# Refining a minibinder against the thioesterase PaaI

The target is the acyl-coenzyme A thioesterase PaaI. Its binding site combines an exposed β-strand, a neighbouring stretch of helix and a loop bearing hydrophobic side chains.

Target sequence: MMQHDGFSKWLGIEIIEIKEGYSKIKMKIRAEMVNGFGIIHGGIAFSLADSAFAFACNNRNVLSVALDTSINFIKPIHIGDELTAEAKELHNGKSTGLYHISISNQNNHEVAVFKGLCYRTDKKLIEK

Starting minibinder, 82 residues: DLELREDGRRLRAERRDGRLRLTYSYSGRGRSMTMTQTDPVSEDADVAPVIRAFERASSMSPDAAMAAMADEINAFFARVNQ

A model of the two together, with the target as the first chain:
């Protein structure tokens, strides 16, 4: 899923836990990821949340793709922060799934919230 | 208040009670994406850099445009809240 994406490797995402309808991942904020004020570029936070969403919605061996995503930036993120993105399934339907992703820092402060709606295709991620 | 629309993309700037809400969204190809940030700003805070970023993003893919707009919106609020 992220094996051939150089940007995902550059982010340094570490998987803490993946299970049905759930994912928890983390990354550290490096100096090259922030603007001149020490605030993370928003695209990085969005990408972290999007990864947690993808892990959560694709762990049922049914290829699922994003339909609707939204992110709200709540608090600034700085160099040295360790961000944890936790994705929880709010609704699991046959054709769609709805997920809530919270990004928190090392002090357990929520810095961004992401919501994702996915479409479940007829394809499996792993062939038998 | 300001709203720009182009080819399924939208940028909104809404001022209320000393706060500015910036929203960028895309809808197309069976997909939608939305990004929002709301923070205090002075009455005369200039959103021109965000508008220019919206215009520059017109040639980008939806995912690239989303990342670029997120970067610009976050940078805008960082500059005005320093």
């Amino acid at each position: 899923m992220m094996q051939h994406d150089g940007f995902s490797k550059w982010l340094g995402i570490e998987i803490i836990e993946i299970k049905e309808g759930y994912s928890k991942i983390k990354m550290k904020i490096r100096a090259e990821m922030v603007n001149g004020f020490g605030i993370i570029h928003g695209g990085i936070a969005f990408s972290l949340a999007d990864s947690a969403f993808a892990f959560a919605c694709n762990n049922r061996n049914v290829l699922s793709v994003a339909l609707d995503t939204s992110i709200n930036f709540i608090k600034p993120i700085h160099i040295g922060d360790e961000l944890t993105a936790e994705a929880k399934e709010l609704h699991n339907g046959k054709s769609t799934g709805l997920y809530h992703i919270s990004i928190s820092n090392q002090n357990n402060h929520e810095v961004a919230v992401f919501k994702g709606l996915c479409y479940r295709t007829d394809k499996k991620l792993i062939e038998k | 208040d300001l709203e720009l629309r182009e080819d399924g993309r939208r940028l909104r700037a809404e001022r209320r009670d000393g706060r500015l809400r910036l929203t960028y969204s895309y809808s197309g190809r069976g997909r939608s994406m939305t990004m929002t940030q709301t923070d205090p700003v002075s009455e005369d805070a200039d959103v021109a850099p965000v508008i220019r970023a919206f215009e520059r993003a017109s040639s980008m893919s939806p995912d690239a445009a989303m990342a670029a707009m997120a970067d610009e919106i976050n940078a805008f609020f960082a500059r005005v809240n320093q």

In the starting design, Ser32, Thr34 and Thr36 on the binder's fourth strand form backbone hydrogen bonds with the target strand from Leu67 to Phe73. The binder's second helix lies across Gly42, Gly43 and Phe46 of the target helix and reaches Phe37, Ile39 and His41 in the target loop.

Every structure and binding outcome here comes from computation rather than experiment. Each trial makes one replacement in the incumbent, the best design so far, and is judged against it.

## Trial 1: Ser32→Thr

The binder carrying Ser32→Thr is predicted to match the incumbent in binding. Both residues pair through the backbone with target Leu67 and Thr69, and both hydrogen-bond to Asp68. Threonine, with its extra methyl group, also rests against Asp68, to no evident benefit. Serine stays.

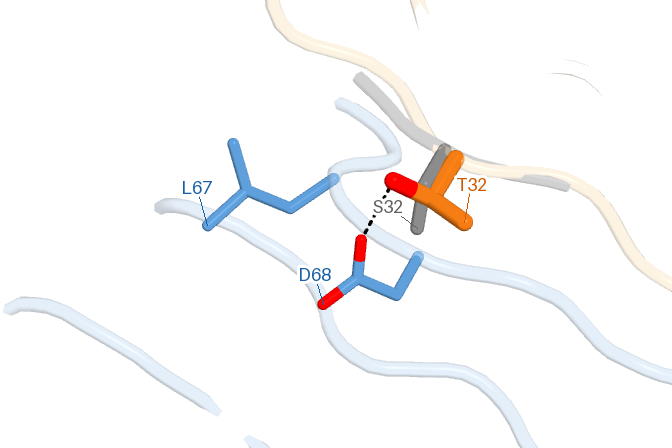
Ser32→Thr beside target Leu67 and Asp68, with the old side chain in gray, the new one in orange and target residues in blue. These views use one predicted model apiece and draw its polar contacts as dashes; the discussion ignores those that don't recur across predictions.

## Trial 2: Ala78→Asn

Ala78→Asn reads as a loss for predicted binding. Alanine, late in the binder's second helix, touches target Phe37 and Ile39, whereas asparagine keeps only Ile39. Binder Arg79 also leaves Phe37, and binder Asn74 loses its hydrogen bond to the backbone of target Gly42. A polar amide probably suits this hydrophobic loop less well than a methyl group, and alanine is retained.

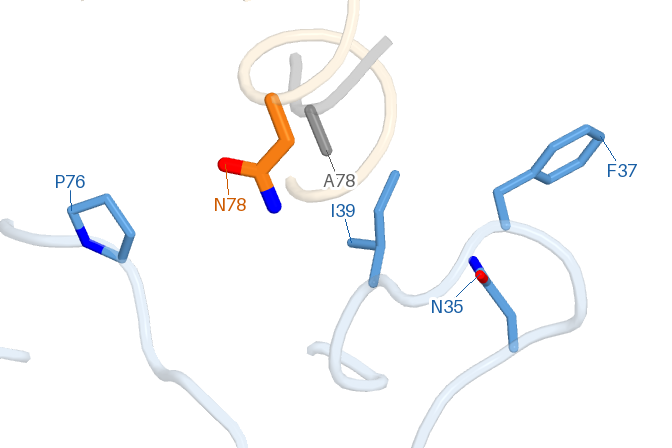
Ala78→Asn with target Asn35, Phe37, Ile39 and Pro76.

## Trial 3: Ala70→Gln

Relative to the incumbent, Ala70→Gln weakens the modelled association. Alanine on the second helix meets target Gly42 and Phe73, and glutamine extends that reach to Phe46. The likely cost is that its amide sits among aromatic rings without a hydrogen bond to the target to make up for lost water. The replacement is dropped.

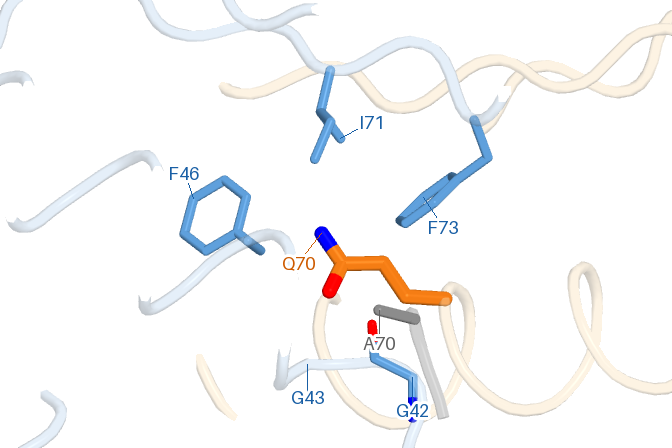
Ala70→Gln among target Gly42, Gly43, Phe46, Ile71 and Phe73.

## Trial 4: Asn74→His

Asn74→His seems to hurt computed binding. Asparagine, on the second helix, hydrogen-bonds to the backbone of target Gly42. The histidine variant yields no reliable bound arrangement, so its contacts are unknown. A ring may be awkward so near the target backbone, though that is conjecture. Asparagine stays.

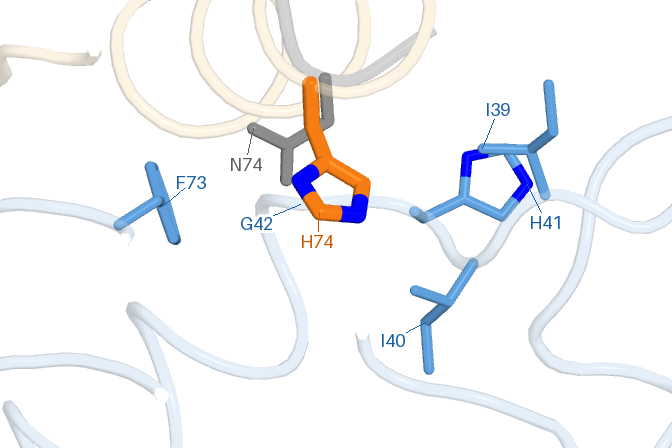
Asn74→His near target Ile39, Ile40, His41, Gly42 and Phe73.

## Trial 5: Ala70→Met

The Ala70→Met variant is expected to associate more readily than the incumbent. Methionine keeps alanine's contacts with target Gly42 and Phe73 and adds Phe46, although binder Arg79 parts from target Phe37.

Glutamine reaches the same residues with the opposite result, which suggests that this aromatic patch rewards length when the side chain is nonpolar. Met70 is carried forward.

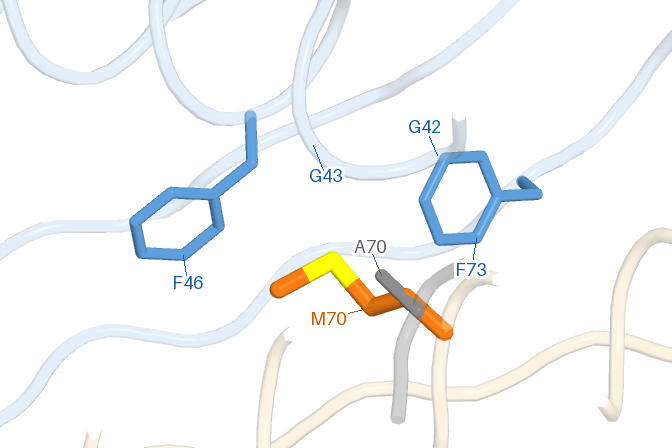
Ala70→Met with target Gly42, Gly43, Phe46 and Phe73.

## Trial 6: Ala67→Phe

Predicted affinity after Ala67→Phe turns out higher. This position, a helical turn before binder Met70, has no lasting target contact as alanine, but phenylalanine lies against target Gly43 and Phe46. Glycine leaves the helix surface open for a flat ring to cover, and this packing apparently outweighs the loss of binder Asn74's hydrogen bond to target Gly42. Phe67 joins Met70 in the incumbent.

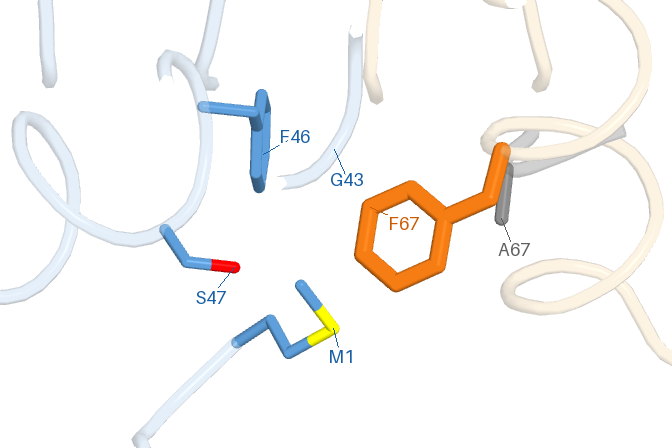
Ala67→Phe beside target Met1, Gly43, Phe46 and Ser47.

## Trial 7: Thr36→Gln

With Thr36→Gln, the modelled binder performs about as well as the incumbent. Backbone pairing with target Ile71 and Phe73 persists, and glutamine adds a hydrogen bond to Asn72 between them. Such a bond may gain little because both amides could otherwise bond to water. Threonine is kept.

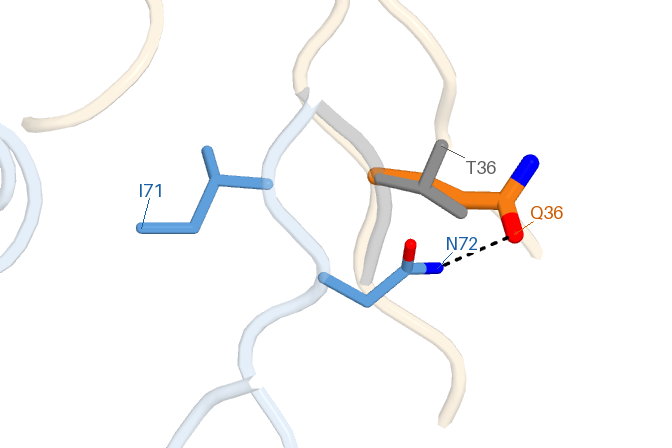
Thr36→Gln next to target Ile71 and Asn72.

## Trial 8: Met35→Ala

Met35→Ala counts as a gain for predicted binding. Methionine on the fourth strand presses against target Phe73, while alanine only grazes Ile71 and Phe73. Meanwhile, binder Asn74 comes into contact with that same phenylalanine. One reading is that trimming the side chain relieves crowding and lets the binder's helix settle against the ring. Ala35 enters the incumbent.

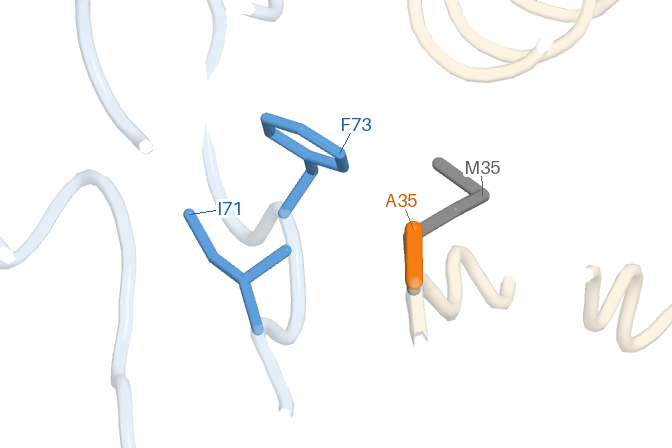
Met35→Ala with target Ile71 and Phe73.

## Trial 9: Gln37→Leu

Compared with the incumbent, Gln37→Leu greatly weakens the computed association. Glutamine on the fourth strand rests on target Phe73, which leucine scarcely reaches. Contacts do appear elsewhere: binder Arg31 meets target Leu67, binder Ser32 gains a backbone hydrogen bond to target Asp68, and binder Asn74 touches target Gly42.

The shorter, branched leucine may have an unsuitable shape, but the contacts do not explain so large a drop. Glutamine stays.

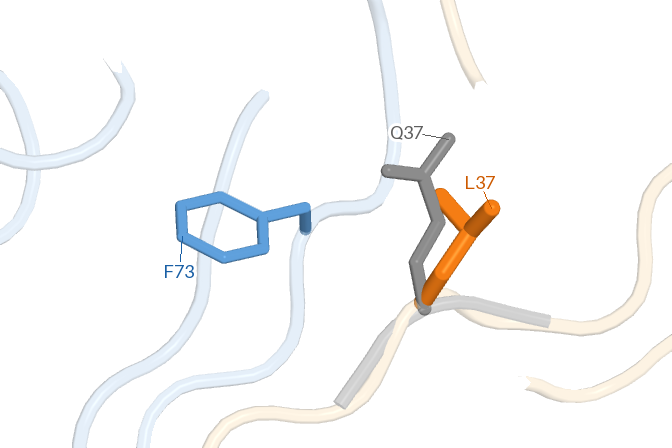
Gln37→Leu beside target Phe73.

## Trial 10: Asn74→Phe

Asn74→Phe appears to harm modelled binding. In the incumbent, asparagine lies against target Phe73, and phenylalanine adds target Ile40, Gly42 and Ile77. Hydrogen bonds also form from binder Ser32 to target Asp68 and from binder Asp71 to the backbone of target Gly43, but binder Met70 loses contact with Gly42.

Since histidine also fares worse here, a bulky ring plausibly disturbs the surrounding fit. The incumbent stands.

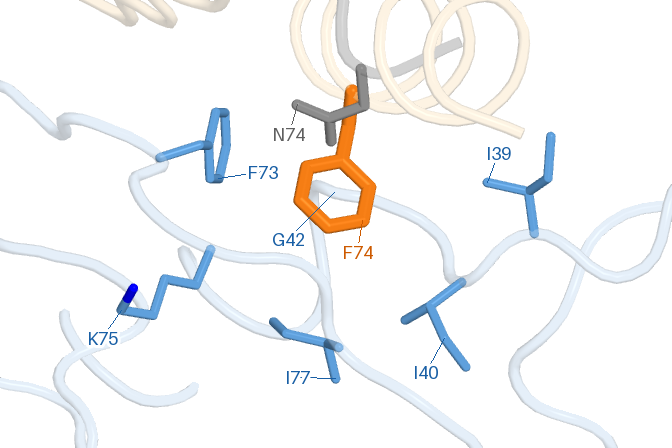
Asn74→Phe among target Ile39, Ile40, Gly42, Phe73, Lys75 and Ile77.

## Trial 11: Thr36→Asn

The Thr36→Asn variant is predicted to associate about as readily as the incumbent. Asparagine preserves the backbone bonds to target Ile71 and Phe73 and leans on Asn72. With threonine, glutamine and asparagine all comparable, this position seems to contribute mainly through its backbone. Threonine remains.

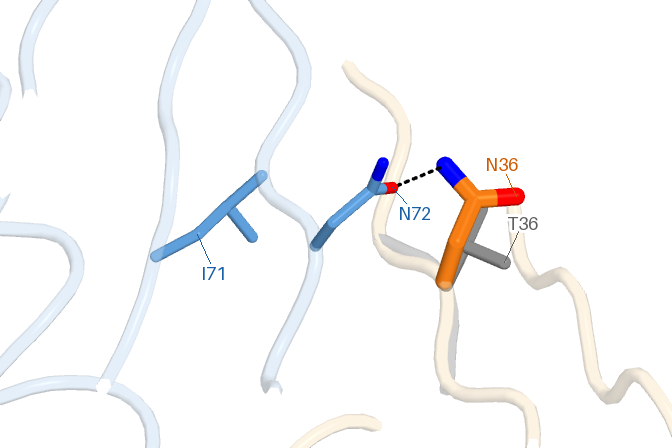
Thr36→Asn alongside target Ile71 and Asn72.

## Trial 12: Ile51→Glu

Computed affinity following Ile51→Glu is essentially unchanged. The position lies in the binder's first helix, where neither residue makes a persistent contact with the target. That probably explains why exchanging a hydrophobic side chain for a charged one matters so little. Isoleucine is retained.

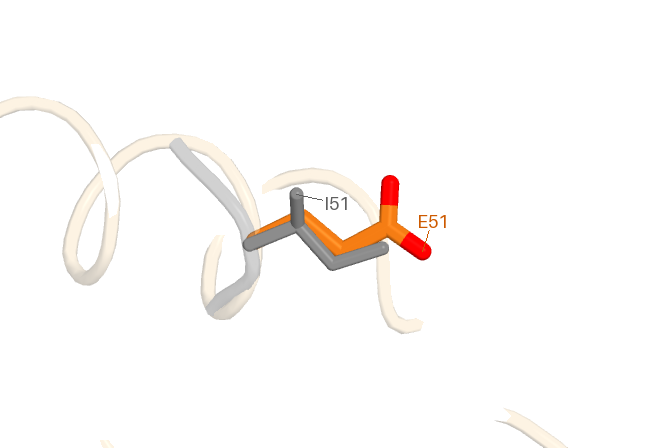
Ile51→Glu, with no target residue near enough to be drawn.

## Trial 13: Asp63→Ser

The design bearing Asp63→Ser comes out level with the incumbent in predicted binding. Although the position belongs to the second helix, neither aspartate nor serine engages the target consistently, so the negative charge appears dispensable for the interface. The replacement is not adopted.

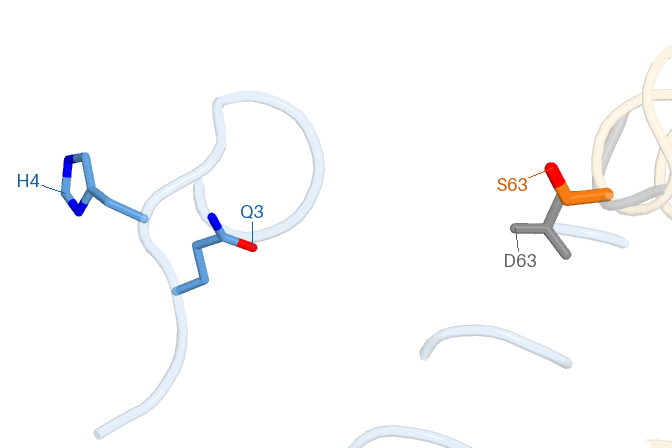
Asp63→Ser near target Gln3 and His4.

## Trial 14: Ala75→Val

Ala75→Val is a non-event for modelled binding. Alanine on the second helix has touched target Phe37 since binder Phe67 was introduced. Valine adds target Ile39, and binder Arg79 returns to Phe37. A little more packing on this loop seems to be worth little, and alanine stays.

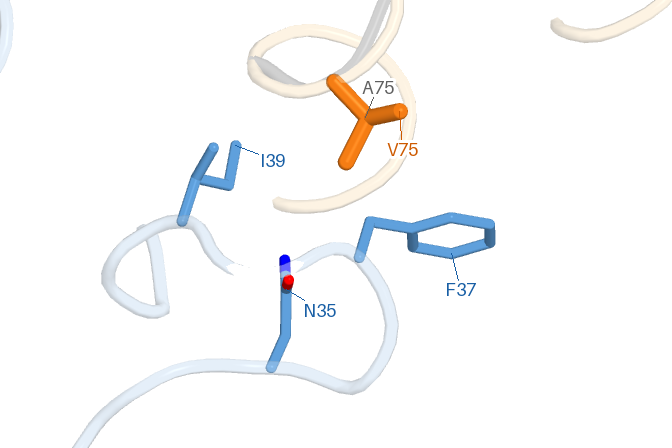
Ala75→Val with target Asn35, Phe37 and Ile39.

## Trial 15: Met70→Ala

Against the incumbent, Met70→Ala weakens the predicted association. Alanine still meets target Gly42 and Phe73 but falls short of Phe46. Binder Met66 now touches that ring, and binder Asp71 gains a hydrogen bond to the backbone of target Gly43, yet these do not make up the difference.

The reversion indicates that methionine's nonpolar reach still matters with Phe67 and Ala35 in the binder. Met70 is kept.

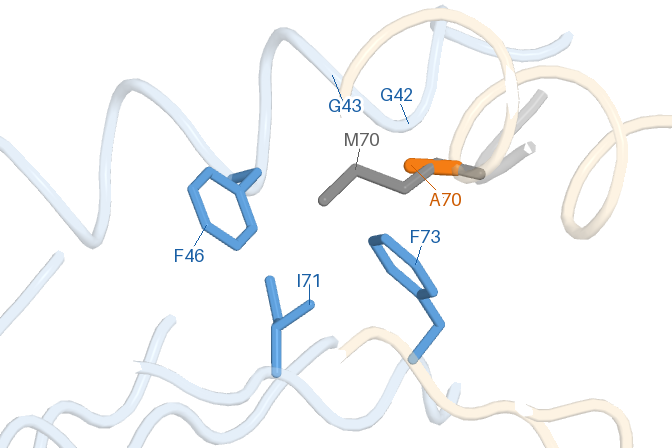
Met70→Ala among target Gly42, Gly43, Phe46, Ile71 and Phe73.

## Trial 16: Glu72→Gly

Glu72→Gly seems not to matter for computed binding. Glutamate on the second helix lies against target Phe37, and glycine gives up that contact. A charged side chain beside an aromatic ring presumably contributes little to begin with. Glutamate remains.

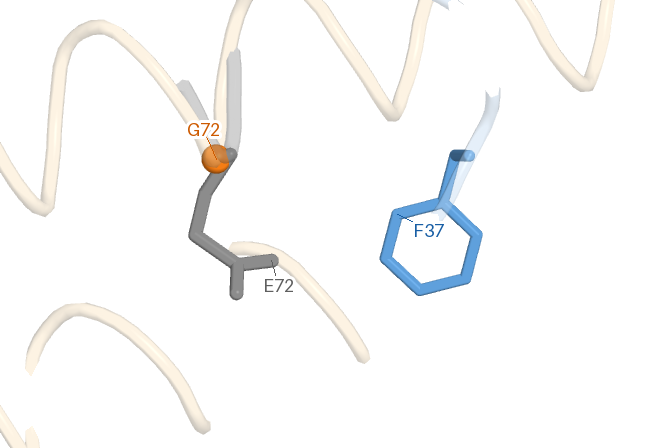
Glu72→Gly beside target Phe37.

## The final design: Met35→Ala/Ala67→Phe/Ala70→Met

The best design carries Met35→Ala/Ala67→Phe/Ala70→Met. It is predicted to bind far better than the starting design, and its interface is modelled with confidence.

Final sequence: DLELREDGRRLRAERRDGRLRLTYSYSGRGRSMTATQTDPVSEDADVAPVIRAFERASSMSPDAAMFAMMDEINAFFARVNQ

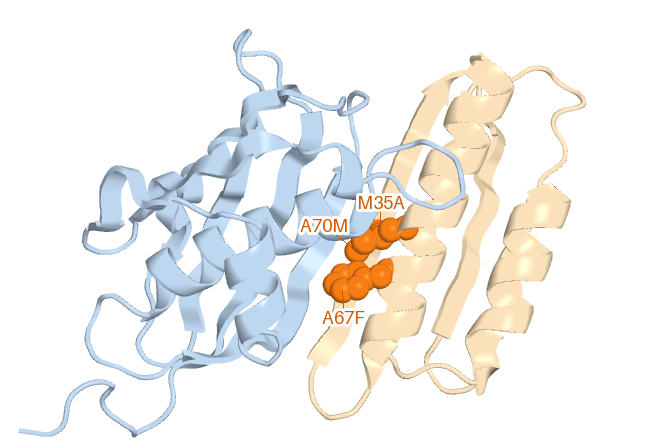
The whole final complex, with the target in pale blue, the binder in pale orange and the side chains from Met35→Ala/Ala67→Phe/Ala70→Met as orange spheres.

## What this target wants from a binder

The predictions favor a paired strand backed by a helix with a hydrophobic face. Binder positions 32, 34 and 36 supply backbone hydrogen bonds to target Leu67, Thr69, Ile71 and Phe73, and the polar alternatives tried at 32 and 36 make little difference. Near target Phe73, the binder's strand does best with a small alanine at 35 and glutamine at 37.

On the binder's helix, the predictions favor large nonpolar side chains facing target Gly42, Gly43 and Phe46: phenylalanine at 67 and methionine at 70. Beside them, binder Asp71 hydrogen-bonds to target His41 and the Gly42 backbone, though no trial tests its importance. Asparagine is preferred at binder position 74, and alanine suffices at 75 and 78, toward the target loop.

The binder replacements to avoid, by these predictions, are leucine at 37 above all, rings at 74, asparagine at 78, and either a polar glutamine or a short alanine at 70. Extra contacts alone are a poor guide, since modelled binding seems to depend on whether a side chain's size and polarity suit the surface it meets.